The target was the barrier-to-autointegration factor-like protein of therian mammals.

Target sequence: MDHMSPRLRAFLSEPIGEKDVAWVDGISHELAINLVTKGFNKAYVLLGQFLLMHKREAEFQKWLICCCGATEFEARECSNCLKEWCSCFL

Starting nanobody, numbered sequentially along the chain: QVQLQESGGGLVQAGGSLRLSCAASGIAVSSARLAWYRQTPGKQRERIAIITTSGFERYVDSVKGRFTISRDDAKNTMYLQMNSLIPEDTAVYYCNLRDESSDDNEEFWGRGTQVTVSS

Computed backbone of the complex, before any changes:
Amino acid sequence: MDHMSPRLRAFLSEPIGEKDVAWVDGISHELAINLVTKGFNKAYVLLGQFLLMHKREAEFQKWLICCCGATEFEARECSNCLKEWCSCFL
Amino acid sequence: QVQLQESGGGLVQAGGSLRLSCAASGIAVSSARLAWYRQTPGKQRERIAIITTSGFERYVDSVKGRFTISRDDAKNTMYLQMNSLIPEDTAVYYCNLRDESSDDNEEFWGRGTQVTVSS
């Protein structure tokens, strides 16, 4: 059984609320700055983008890398975090 | 094609325990978000427990500490262990499976099993 990262577990342990985008697992300080610049300042805004892409992780990861400057590692962790949130709360 | 079959319901005294089972065919429980819902007459069906594909569990407050959701991938079955039952737990219990292996997120439901808790 894979061990869930502490950051992911914390994110899933309460409603998404008004959390800043930096709360999403996988988001580094530099990536958070890029996301805020593009208008993705809250976790729920980034979740909205993921939902607009139909929860298609490969498409979301590609977008995050190509348009927001994420590394492949960051993109995979971020998409997993959002997918797990949807699994838990939707 | 996909079928879910609940079992283990029945009549139990307050303070007692029951274990509900939900056997799945046509889909692997390991690839799905699993949940238990319950419904009393005249009310909307409420989701009381979930377990994600990664094993993260979430419960509504009214059952936390008393109910435990689990799965056995080898038997392709999910469970709900219900302890310290109270009359308010009386309901029809449904298992629910949401397929997360595809974009459709198709959901499947069991037929339900009655749980009755007498005081």
């Amino acid at each position: 059984m894979d061990h869930m990262s502490p950051r992911l577990r914390a994110f899933l342990s309460e409603p998404i609320g008004e959390k800043d985008v930096a709360w999403v697992d996988g988001i580094s300080h530099e990536l958070a700055i890029n996301l805020v610049t593009k208008g993705f300042n809250k976790a729920y805004v980034l979740l909205g983008q993921f939902l607009l892409m139909h929860k298609r992780e490969a498409e979301f990861q590609k977008w995050l890398i190509c348009c927001c400057g994420a590394t492949e590692f960051e993109a995979r962790e971020c998409s997993n975090c959002l997918k797990e949130w949807c699994s838990c709360f939707l | 094609q996909v079928q879910l079959q609940e079992s283990g319901g029945g009549l139990v005294q307050a303070g007692g325990s029951l274990r509900l089972s939900c056997a799945a065919s046509g889909i692997a429980v390991s690839s799905a978000r699993l949940a238990w819902y319950r419904q009393t007459p005249g009310k909307q069906r409420e989701r009381i427990a979930i377990i994600t594909t990664s094993g993260f569990e979430r419960y509504v407050d009214s059952v936390k500490g008393r109910f435990t959701i689990s799965r056995d991938d080898a038997k392709n079955t999910m469970y709900l262990q219900m302890n310290s039952l109270i009359p308010e737990d009386t309901a029809v219990y449904y298992c629910n499976l949401r397929d997360e292996s595809s974009d459709d997120n198709e959901e499947f439901w069991g037929r339900g099993t009655q749980v009755t808790v007498s005081s």

All structures and outcomes described here were computed from models of the binding interface, and none was measured experimentally.

The first design, S54->I/R58->W, was predicted to bind far worse than its parent, the starting nanobody. In the parent's CDR2, S54 hydrogen-bonded to target E84 and R58 lay against target F89. The mutant could not be placed reliably on the target. Isoleucine cannot make the serine's hydrogen bond, which may have contributed, but the two mutations were not separated.

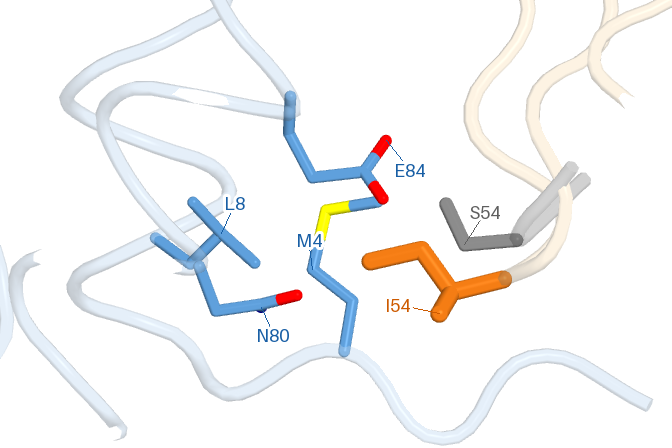
S54->I beside target M4, L8, N80 and E84, with the old side chain in gray, the new one in orange and target residues in blue. Dashes in these pictures mark polar contacts in a single prediction; only those that persist from model to model count as bonds in the text.

I50->D/F56->L came out far behind in the prediction. Both CDR2 residues had made nonpolar contacts, I50 with target C88 and F56 with target M4, L12 and C88. No dependable binding mode emerged for the mutant. A charge next to the cysteine, a smaller side chain over the hydrophobic patch, or both could have been responsible.

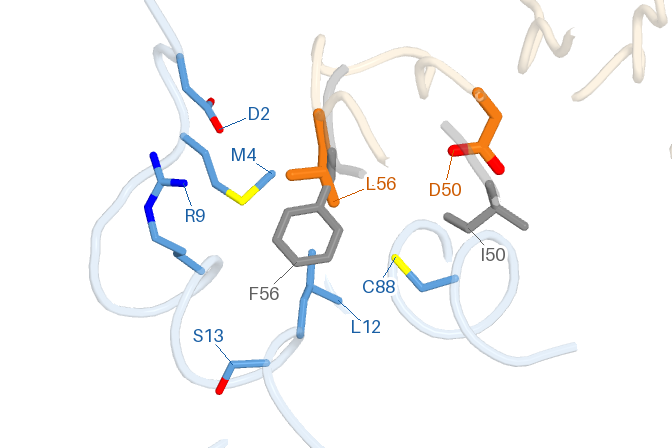
I50->D/F56->L near target M4, R9, L12 and C88.

With T52->H/S54->V, the nanobody was much less likely to bind, by the model. The hydroxyls of T52 and S54 had both hydrogen-bonded to target E84, and T52 also rested against target S87 and C88. The mutant's position was uncertain. The pair removed both hydroxyls from the acidic side chain and added a ring close to the target helix, either of which might have been costly.

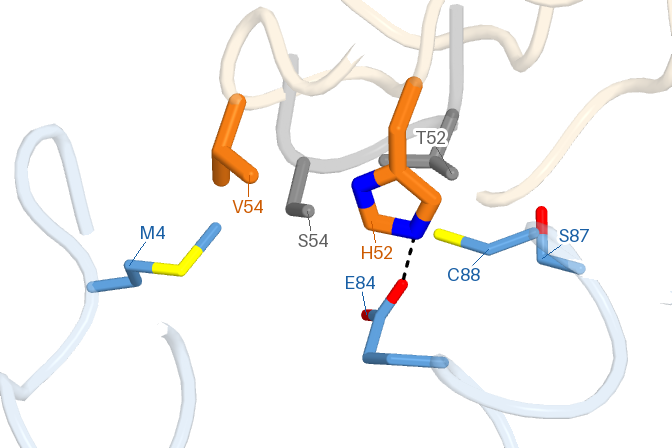
T52->H/S54->V with target M4, E84, S87 and C88.

The single CDR1 mutation R33->Y was predicted to be strongly deleterious. R33 had contacted target S87 and donated hydrogen bonds to the backbone of target S87 and L90. With tyrosine, the model found no convincing arrangement of the complex. A flexible, positively charged donor probably suited the backbone oxygens at the target's C-terminal end better than a rigid, neutral ring.

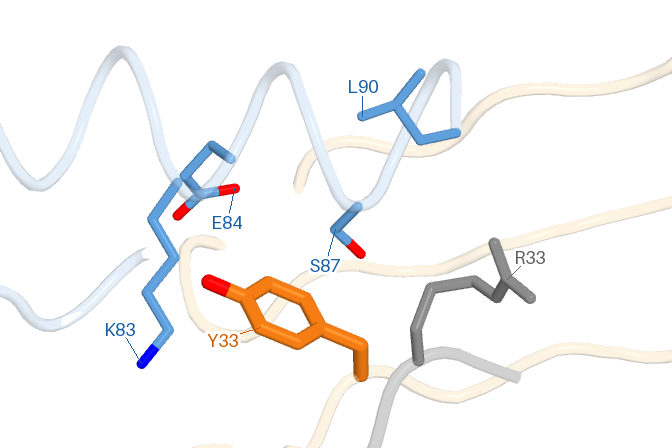
R33->Y beside target K83, E84, S87 and L90.

S54->Y/R98->Y was predicted to diminish binding greatly. It replaced the serine bonded to target E84 and the CDR3 arginine bonded to the backbone of target L90. The mutant complex was too uncertain for new contacts to be assigned. Although tyrosine can donate a hydrogen bond, its size and geometry may have made it a poor substitute at either site.

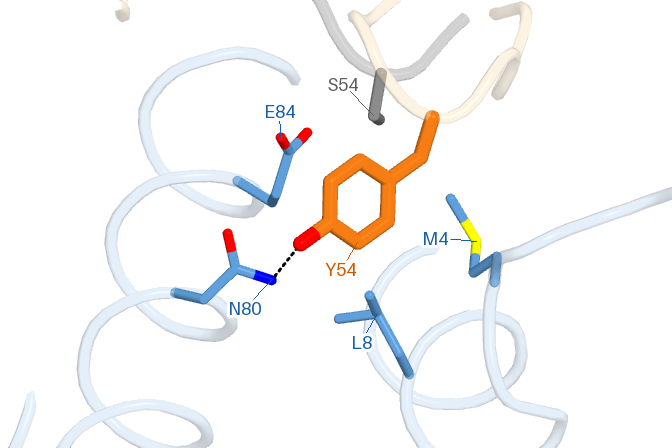
S54->Y near target M4, L8, N80 and E84.

T52->I/F56->W was predicted to be neutral, so the starting nanobody remained the parent. I52 gave up the threonine's hydrogen bond but stayed in contact with target E84, S87 and C88. W56 kept target M4 and L12, reached target R9 and lost C88. The hydrogen bond from position 52 thus appeared dispensable, although opposing effects of the two mutations could have cancelled.

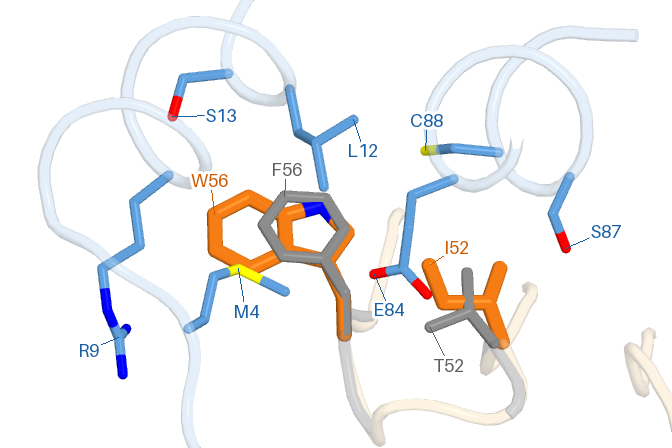
T52->I/F56->W with target M4, R9, L12, E84, S87 and C88.

T52->I/R58->L came out ahead in the prediction and became the parent. I52 again sat against target E84, S87 and C88, while L58 retained the arginine's contact with target F89 and added target S13. Binder R33 no longer nestled against S87. Aliphatic side chains plausibly suited the nonpolar surface around C88 and F89, but neither mutation was tested alone.

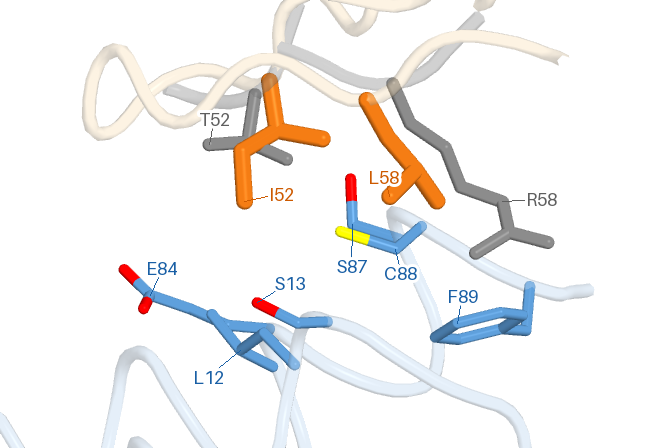
T52->I/R58->L with target S13, E84, S87, C88 and F89.

On this parent, I52->H/R98->S was predicted to bind far worse. I52 had covered target E84, S87 and C88, and R98 had reached the backbone of target L90. The model could not settle on a placement for the mutant. Serine was probably too short to replace the arginine, and a polar ring may have fitted poorly at position 52.

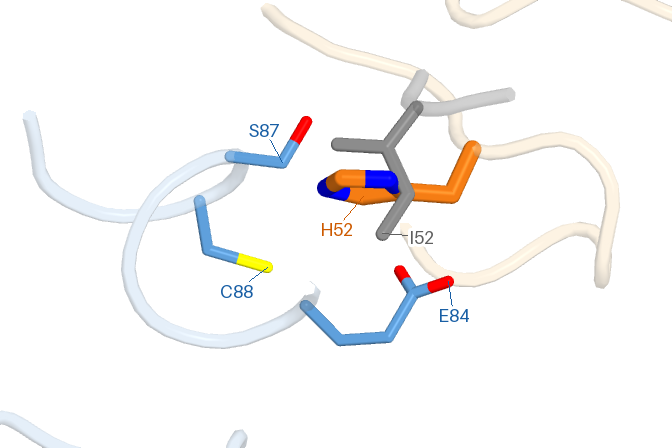
I52->H beside target E84, S87 and C88.

I52->Y/R98->S also fell far behind the parent in the prediction. It altered the same contacts with the target helix and target L90, and gave no trustworthy complex. The recurrence of R98->S made loss of the arginine a plausible common cause. However, both designs also put a ring at position 52, so crowding there could equally have explained them.

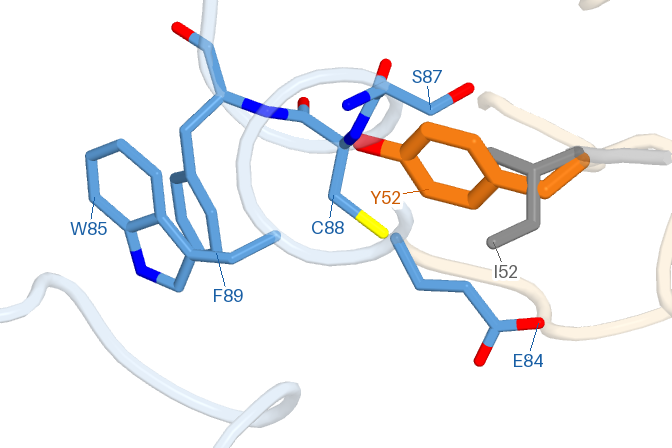
I52->Y, laid onto the parent's pose, with target E84, W85, S87, C88 and F89.

F56->L on its own made the nanobody much less likely to bind, by the model. Leucine still touched target M4 and L12 but no longer reached target C88. Binder L58 picked up a contact with C88, yet I52 lost its contact with target E84 and S54 lost its hydrogen bond to that residue. The aromatic ring seemed both to span the hydrophobic patch and to help hold the neighbouring CDR2 residues in place.

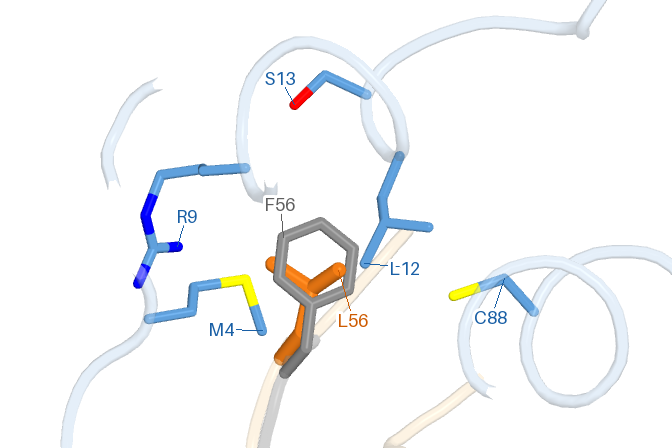
F56->L among target M4, R9, L12, S13 and C88.

S54->R was predicted to diminish binding. In place of the serine's hydrogen bond, arginine lay along target E84, formed a salt bridge with it and hydrogen-bonded to the backbone of target H3. Binder R33 gained contacts with target S87 and L90, as did binder L58 with target C88. These additions did not explain the outcome, although confining a long, flexible side chain in a site suited to serine may have carried a cost.

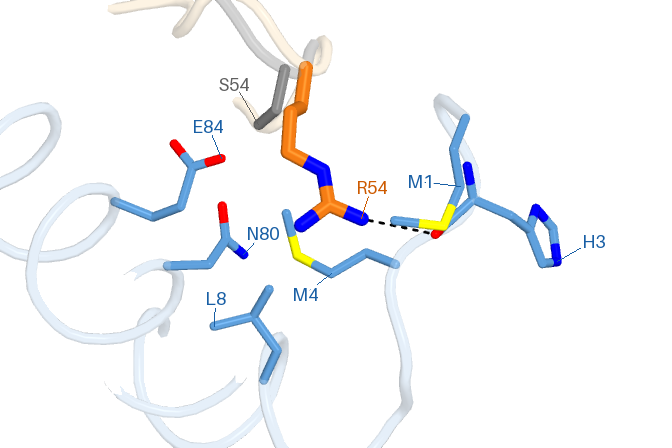
S54->R near target H3, M4, L8, N80 and E84.

The model predicted worse binding for S54->V/F56->Y. V54 touched target M4 instead of hydrogen-bonding to target E84. Y56 preserved the ring's contacts with target M4, L12 and C88 and added target R9, and binder L58 also reached C88. Because the aromatic contacts survived, the missing serine hydroxyl was the likelier cause, though an effect of the tyrosine could not be excluded.

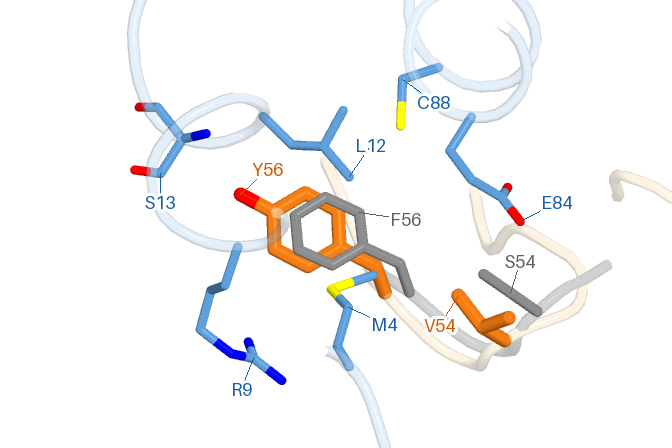
S54->V/F56->Y with target M4, R9, L12, E84 and C88.

L58->T came out level with the parent in the prediction and was not kept. Leucine had contacted target S13 and F89, whereas the shorter threonine made no persistent contact with the target. Those leucine contacts therefore seemed to contribute little. The earlier gain from T52->I/R58->L may instead have reflected the isoleucine or the removal of the arginine.

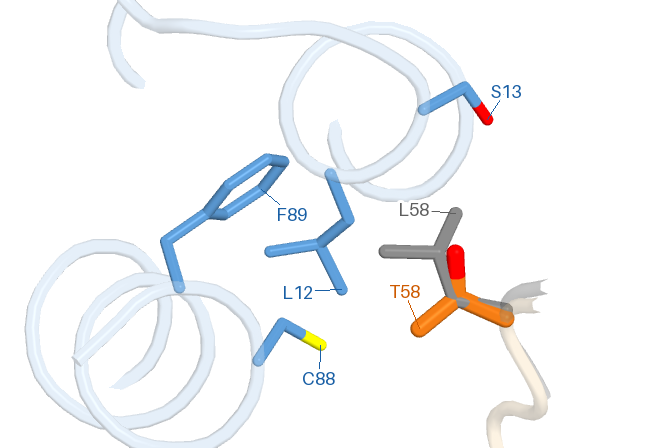
L58->T beside target L12, S13, C88 and F89.

I52->L/R98->H was predicted to be highly deleterious. The parent's contacts, from I52 to target E84, S87 and C88 and from R98 to target L90, could not be followed in the poorly defined mutant complex. Leucine preserved the size and hydrophobicity of position 52, which pointed toward histidine lacking the reach and charge of R98. The altered branching at position 52 might still have mattered.

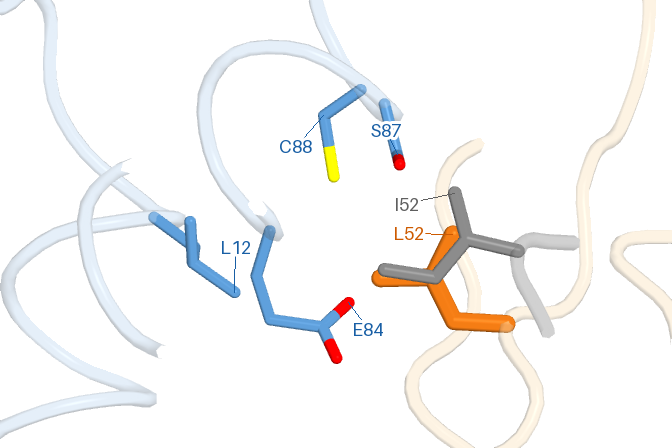
I52->L near target L12, E84, S87 and C88.

I50->L/D103->E was predicted to boost binding, and both mutations were carried forward. L50 contacted target C88 as isoleucine had, and E103 in CDR3 kept the aspartate's salt bridge with target R56. The unchanged partners left the gain unexplained. A longer acid may have reached the arginine more comfortably, or leucine may have fitted the cysteine more closely.

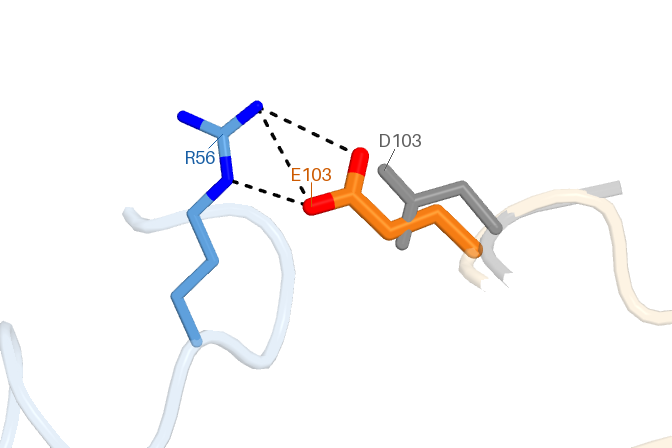
D103->E with target R56.

Against this parent, E100->H came out behind in the prediction. E100 in CDR3 had hydrogen-bonded to target S87, whereas histidine leaned on S87 and bonded to the backbone of target L90. Binder R33 gained contact with target C88, including a backbone hydrogen bond, while framework R47 lost its own bond to that backbone. The salt bridge from E103 to target R56 and the hydrogen bond from N105 to target K55 also disappeared, suggesting that E100 helped to position CDR3 against these basic residues.

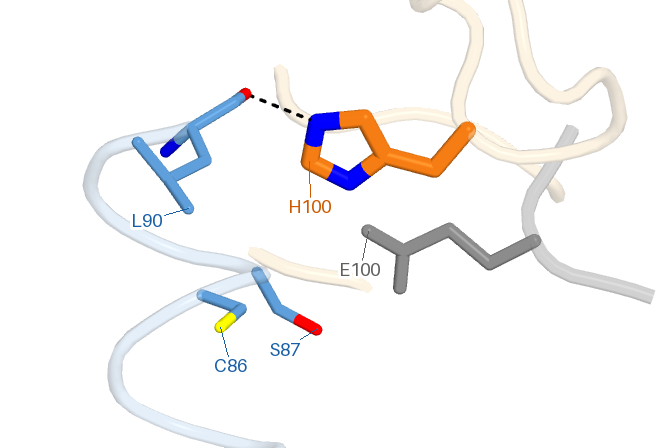
E100->H beside target C86, S87 and L90.

E103->Q left predicted binding about the same, and the parent was retained. The neutral amide only grazed target H54 and R56, so the salt bridge with R56 was gone, and binder N105 lost its hydrogen bond to target K55. These losses were not reflected in the outcome. The ion pair may have contributed little net stability, as is common where water competes for both charges.

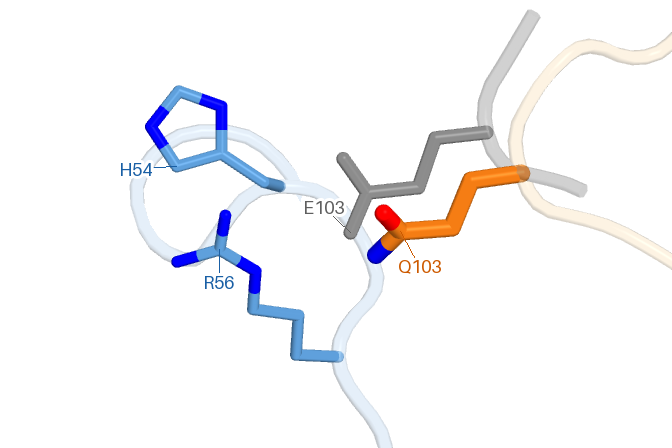
E103->Q near target H54 and R56.

N105->E was predicted to be beneficial and was adopted. At this CDR3 position, the asparagine's hydrogen bond to target K55 became a salt bridge, with no other change in contacts. Because the mutation was made alone, the gain could be assigned to it. The longer, negatively charged side chain probably complemented the target loop bearing K55 and R56.

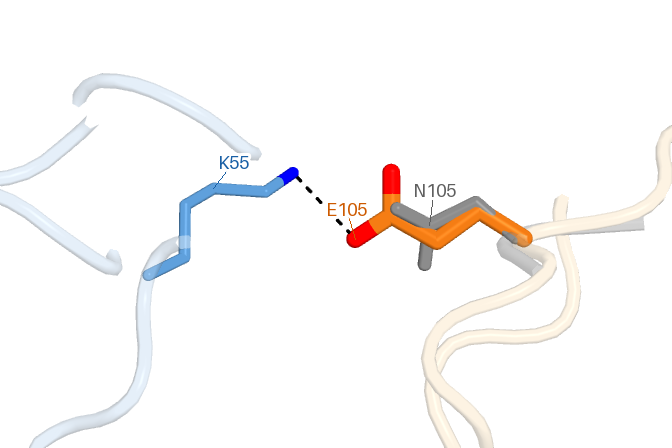
N105->E with target K55.

S54->G made binding far less likely, by the model. Glycine lost the hydrogen bond to target E84 and kept no stable contact of its own, and binder L58 parted from target S13. Small size alone was evidently insufficient at this position. The serine hydroxyl probably anchored CDR2, and the added flexibility of glycine may have loosened the loop further.

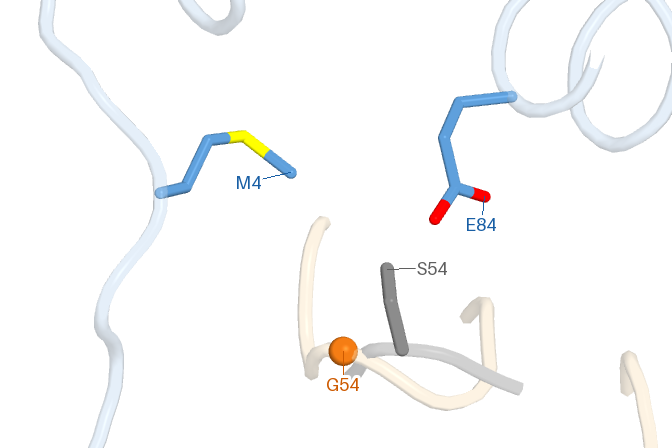
S54->G beside target M4 and E84.

The best design overall carried I50->L/T52->I/R58->L/D103->E/N105->E. It was predicted to bind far better than the starting nanobody, and its interface was modelled with confidence.

Final sequence: QVQLQESGGGLVQAGGSLRLSCAASGIAVSSARLAWYRQTPGKQRERIALIITSGFELYVDSVKGRFTISRDDAKNTMYLQMNSLIPEDTAVYYCNLRDESSEDEEEFWGRGTQVTVSS

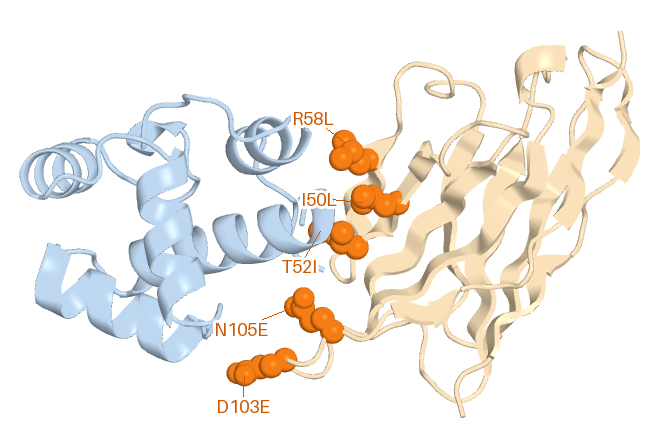
The final complex, with the target in pale blue, the binder in pale orange and side chains that differ from the start as orange spheres.

Taken together, the predictions favored a binder whose CDR2 laid nonpolar side chains over target M4, L12 and C88. Binder position 56 appeared to need an aromatic ring: leucine was strongly disfavored, whereas tryptophan was tolerated alongside T52->I. L50 and I52 suited the adjoining surface, although each entered with a second mutation, and position 58 accepted either leucine or threonine. At binder position 54, the model preferred serine hydrogen-bonded to target E84. Every design that replaced it fell behind, even the arginine variant with its additional contacts.

Around the target's C-terminal end, the predictions favored long, positively charged hydrogen-bond donors. In the final design, R98 bonded to the backbone of target L90, and R47, which was never mutated, bonded to that of target C88. Binder R33 showed no contact in that design, but its replacement by tyrosine in the starting nanobody was strongly disfavored. Elsewhere in CDR3 the model preferred glutamates, with E100 facing target S87 and E105 facing target K55, while the charge of E103 opposite target R56 seemed optional. The predictions argued against histidine at binder position 100 and against shrinking F56 or replacing S54. They also disfavored every design that removed R98 or put a ring at position 52, although neither change was tested alone.